# Antibody Fv substitutions against a Gallaecimonas pentaromativorans response regulator

Target, a response regulator transcription factor (possibly a single domain): MSTPSLVAIVDDEAPIRAALNSLVRVLGYQAVEFDCAEAFLASAAYSHSQCQCLIVDVQMPGMSGLELLDKLKNEANPLPVIIISAHFESKTKQKPDGALCMLSKPFSAEQMIACLDEALSA

Starting Fv: VH: QVQLQESGPGLVKPSETLSLTCTVSGFSISSLLWSWIRQPPGKGLEWIGYITSRGFTNFHSPLKSRVTISVDTSKNQFSLKLSSVTAADTAVYYCAKAGDYTDSSGVIVFAFAYWGQGTLVTVSS VL: DIQMTQSPSSLSASVGDRVTITCRASENIYGNLAWYQQKQGKAPKLLLYAASNLADGVPSRFSGSGSGTDYTLTISSLQPEDFATYFCQHFLDAPFTFGQGTKLEIK

The site comprised a helical stretch from A14 to L27, the loop from K105 to S108, and helical residues from A109 to D117. Binder residues are prefixed HC (heavy chain) or LC (light chain), and unprefixed residues belong to the target. Numbering is sequential along each chain.

All structures and binding effects were computed, and none was tested experimentally. Each trial made one substitution in the baseline, the best design up to that point.

## CDR-H3 and CDR-H2 at L23, V26 and A109

Trial 1 made HC F110L in CDR-H3, where the phenylalanine had packed against L23 and A109. With this substitution, the binder was predicted to bind better, and it became the baseline. The leucine only grazed V26, while HC F56 gained contact with V26 and HC L33 lost it. The smaller side chain may have let the surrounding loops settle more comfortably.

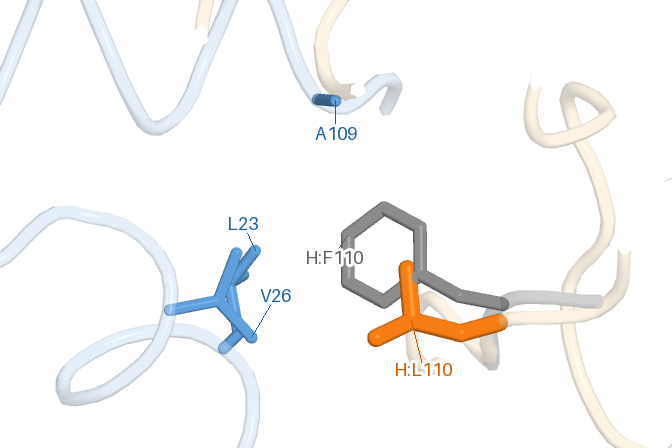
HC F110L near L23, V26 and A109, with the old side chain in gray, the new one in orange and target residues in blue. In every panel, a dashed line is a polar contact in that particular model; a bond that most other predictions lack is treated as absent in the text.

Trial 2, HC Y50N, replaced a CDR-H2 tyrosine that packed on V26 and hydrogen-bonded to its backbone. The predicted call was far worse, and the tyrosine stayed. The variant could not be placed reliably on the target. Asparagine was probably too short and polar to fill the tyrosine's role.

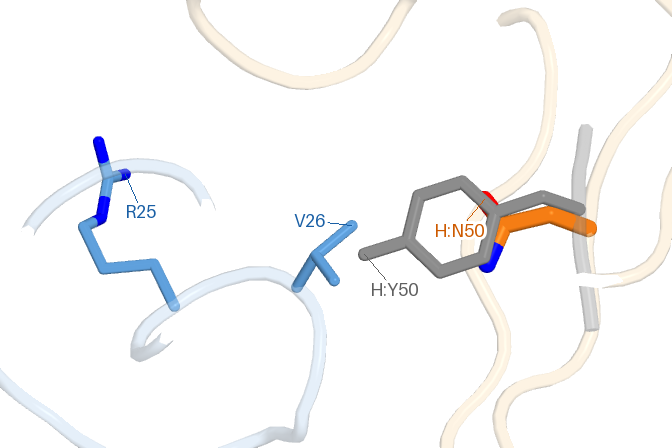
HC Y50N near R25 and V26.

Trial 3 introduced HC I108P, where the isoleucine had touched L23, F107, S108 and A109. Predicted affinity increased, and the proline was carried forward. It kept all these contacts except L23, and HC T102 and HC G106 gained hydrogen bonds to the F107 backbone. Proline restricts backbone motion and may have held CDR-H3 in a shape that matched the target loop.

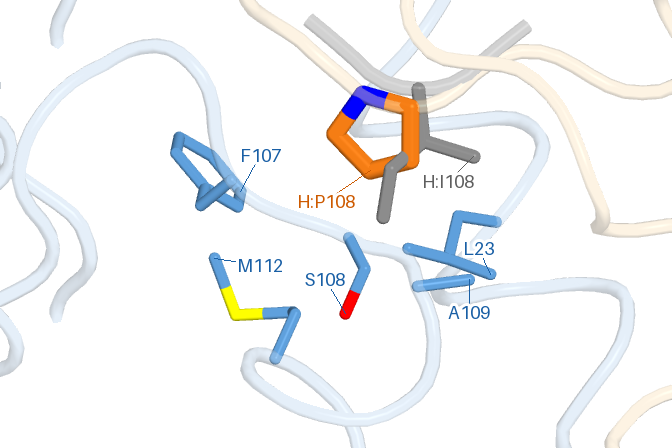
HC I108P near L23, F107, S108, A109 and M112.

Trial 4, HC Y50F, removed the hydroxyl from the tyrosine contacting V26. This change was expected to weaken binding and was dropped. The ring still packed on V26, but the backbone hydrogen bond was gone, as were the HC T102 contacts with P106 and F107. The hydroxyl therefore appeared to contribute beyond the packing of the ring.

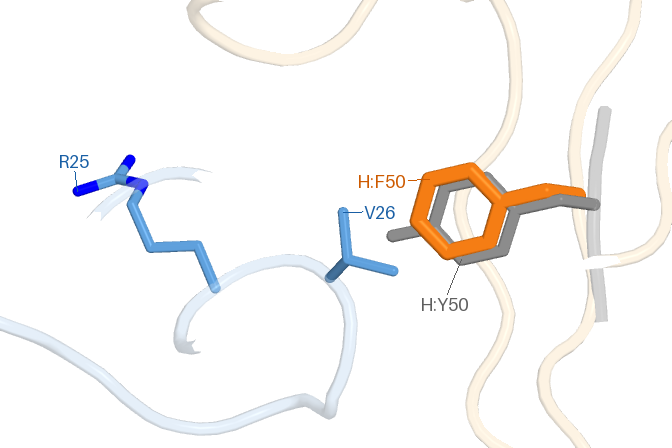
HC Y50F near R25 and V26.

Trial 5 made HC S53D at a serine that only brushed I113. The computed result was essentially no difference, so the baseline stood. The aspartate found no steady partner, and HC T52 and HC T102 lost their target contacts. A charge was probably tolerated because this position was peripheral.

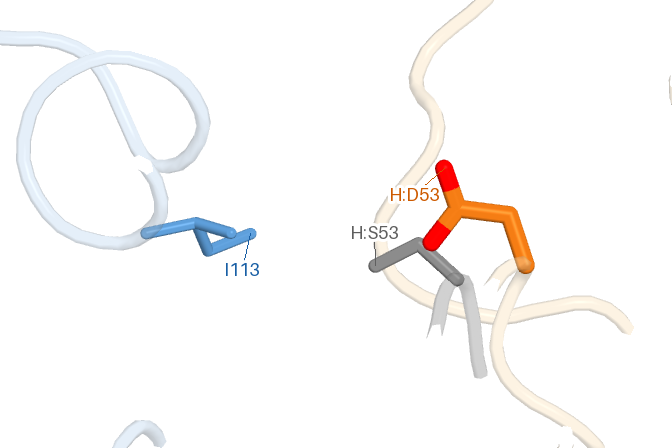
HC S53D near I113.

Trial 6, HC Y50R, again replaced the tyrosine that packed on and hydrogen-bonded to V26. Modeled affinity fell far below the baseline, which was retained. Arginine reproduced both interactions, HC V107 and HC P108 gained packing, and HC T102 lost its contacts. These changes did not readily explain so large a decline. A flexible, charged side chain may have been a poor replacement for a rigid ring beside a nonpolar valine.

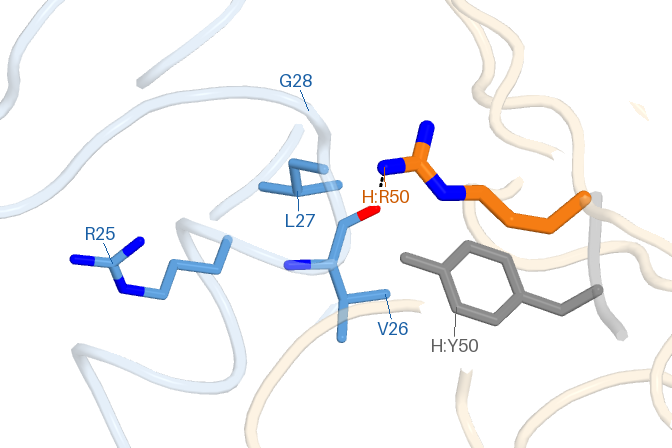
HC Y50R near R25, V26, L27 and G28.

## The light chain at A18 to S22

Trial 7 made LC N32L in CDR-L1, where the asparagine had made only marginal contact with A18, A19 and S22. The resulting binder was predicted to bind better and became the baseline. Leucine packed against A18 and A19, whose methyl groups likely suited a nonpolar partner better than an amide. The gain came despite the loss of the HC L33 and HC T102 contacts, suggesting that these were dispensable.

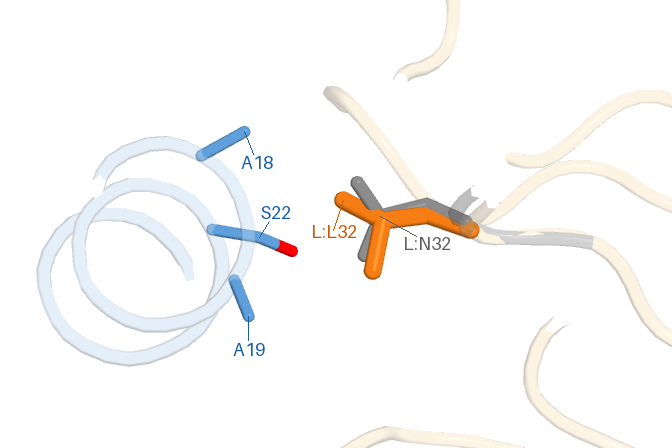
LC N32L near A18, A19 and S22.

Trial 8, LC L92I, altered a CDR-L3 residue whose backbone hydrogen-bonded to S22. The predicted call was no appreciable difference, and leucine was kept. Isoleucine lay only loosely against A18 and S22, without that bond. The neighboring bond from LC F91 to S22 may have been sufficient.

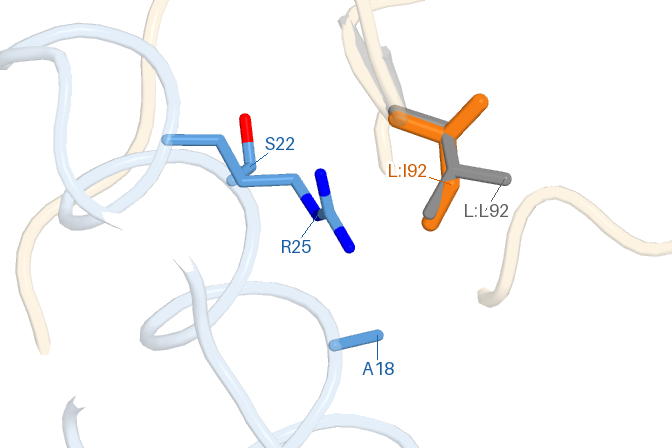
LC L92I near A18, S22 and R25.

## Heavy-chain loops around I16, G28 and I113

Trial 9 introduced HC S104R at a CDR-H3 serine with no consistent target contact. Predicted affinity roughly matched the baseline, and the variant was not adopted. Arginine also found no partner, although HC V107 gained contact with I16. The position probably faced solvent.

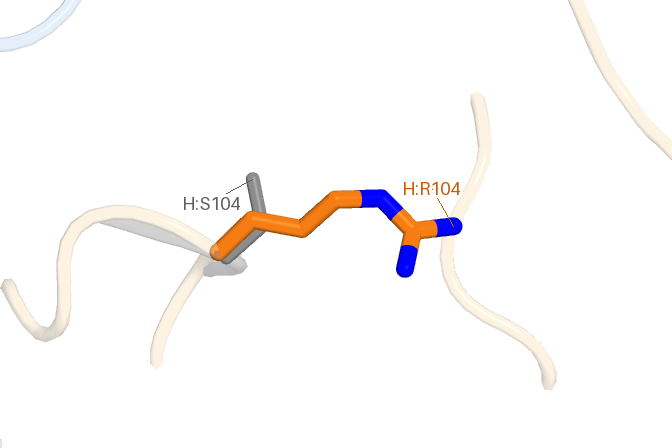
HC S104R, with no target residue close enough to be drawn.

Trial 10, HC T52N, replaced a threonine that packed on V26. With asparagine, the binder was expected to bind about equally well, so threonine remained. The new residue hydrogen-bonded to the V26 backbone and HC L33 regained V26, but HC F56 lost contact with V26 and L27. These gains and losses may have canceled.

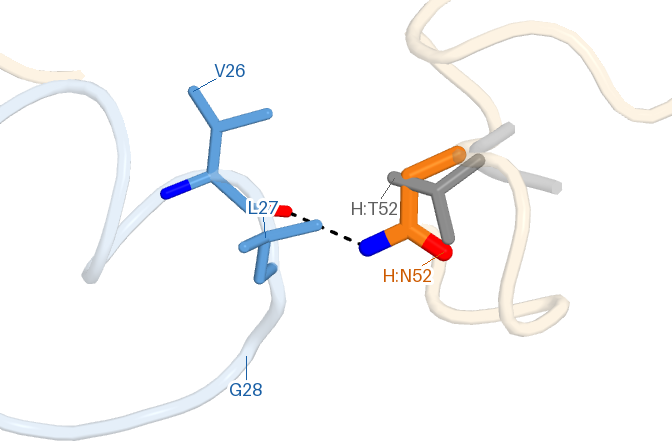
HC T52N near V26, L27 and G28.

Trial 11 made HC S105Y, where the serine had rested against I16. The computed call was little or no difference, leaving the baseline unchanged. Tyrosine extended across E13, P15 and I16, and HC V107 also reached I16. Added contact at this presumably exposed edge seemed to carry little value.

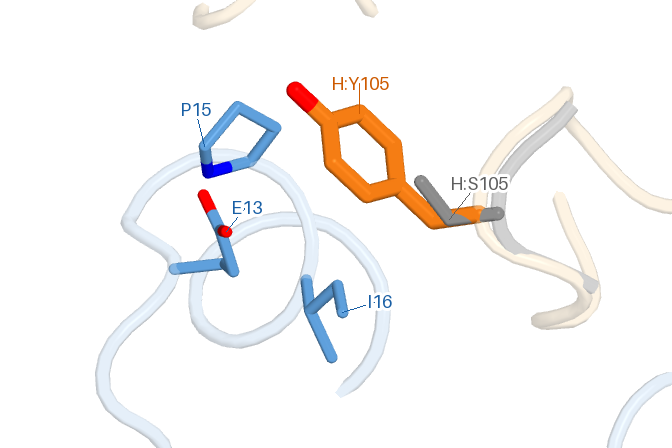
HC S105Y near E13, P15 and I16.

Trial 12, HC F56E, replaced a ring lying against V26, L27 and G28. Modeled affinity stayed near the baseline, and the substitution was not kept. Glutamate retained L27 and G28 but lost V26, while the HC L33 and HC T102 contacts returned. An aromatic ring appeared unnecessary, perhaps because the carboxylate could remain solvated.

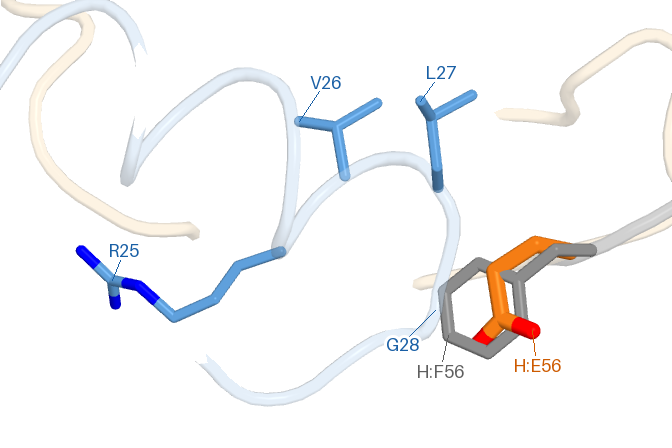
HC F56E near R25, V26, L27 and G28.

Trial 13 made HC L32I in CDR-H1, where the leucine packed on I113. This exchange was predicted to leave binding about the same and was not carried forward. Isoleucine preserved the contact, suggesting that either branched hydrocarbon suited it.

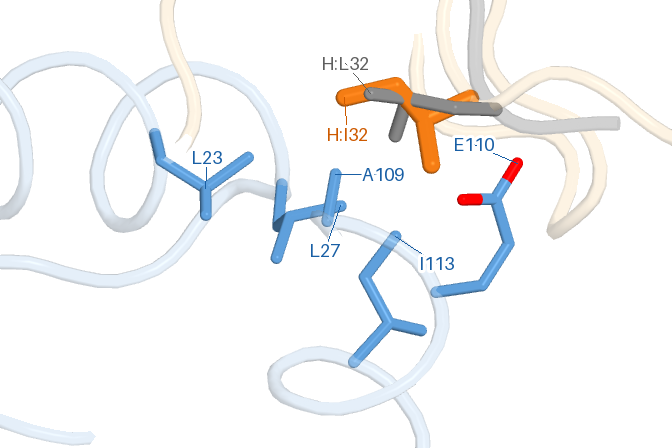
HC L32I near L23, L27, A109, E110 and I113.

Trial 14, HC S105D, revisited the serine touching I16. The predicted call was no clear difference, and serine stayed. Aspartate kept the I16 contact but sat near the like-charged E13. Water may have screened the repulsion, consistent with an exposed position that also tolerated tyrosine.

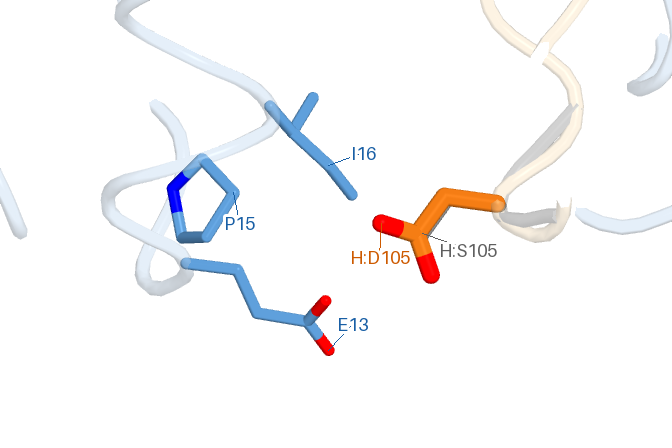
HC S105D near E13, P15 and I16.

## CDR-H3 against F107 to A109

Trial 15, HC P108H, replaced the proline packed against F107, S108 and A109. Predicted affinity decreased, and proline was retained. Histidine touched L23 and A109 but lost F107 and S108. HC V107 gained contact with A19 and L20, and HC T102 with P106, while HC L32 lost I113. Like the original isoleucine, histidine reached L23 and lacked proline's backbone constraint, suggesting that a compact, rigid residue fitted best.

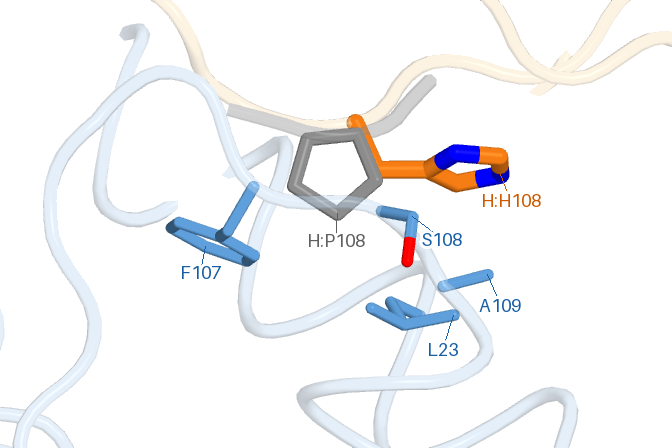
HC P108H near L23, F107, S108 and A109.

## The resulting interface

The best design combined HC F110L, HC I108P and LC N32L. It was predicted to bind far better than the starting Fv, with a confidently modeled interface.

Final Fv: VH: QVQLQESGPGLVKPSETLSLTCTVSGFSISSLLWSWIRQPPGKGLEWIGYITSRGFTNFHSPLKSRVTISVDTSKNQFSLKLSSVTAADTAVYYCAKAGDYTDSSGVPVLAFAYWGQGTLVTVSS VL: DIQMTQSPSSLSASVGDRVTITCRASENIYGLLAWYQQKQGKAPKLLLYAASNLADGVPSRFSGSGSGTDYTLTISSLQPEDFATYFCQHFLDAPFTFGQGTKLEIK

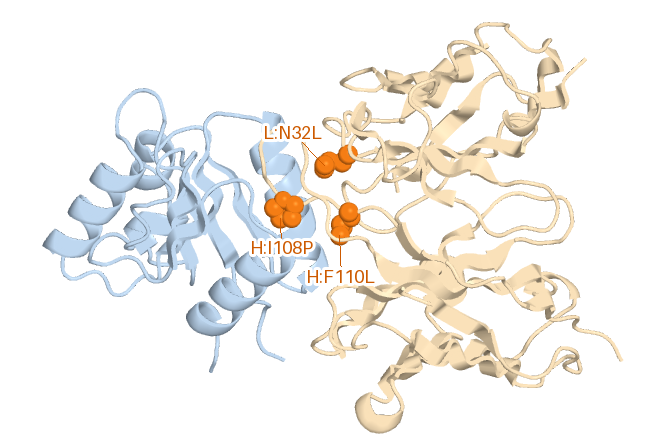
The final complex, with the target in pale blue, the binder in pale orange and side chains that differ from the start as orange spheres.

The predictions favored tyrosine at HC 50, supplying both a ring against V26 and a hydroxyl for its backbone. They also favored proline at HC 108 against F107 to A109, leucine over phenylalanine at HC 110, and a nonpolar side chain at LC 32 over A18 and A19.

HC 32 accepted leucine or isoleucine against I113. The final model also included salt bridges from HC R54 to D117 and from LC D93 to R25, and packing by LC Y30 on A14 and A18 and by LC F96 on V26. These four binder residues were never varied, so their importance remained untested.

The substitutions tried at HC 52, 53, 56, 104 and 105 and at LC 92 offered no clear predicted benefit, even when they added contacts. The predictions argued against phenylalanine at HC 50 and histidine at HC 108, and most strongly against asparagine or arginine at HC 50.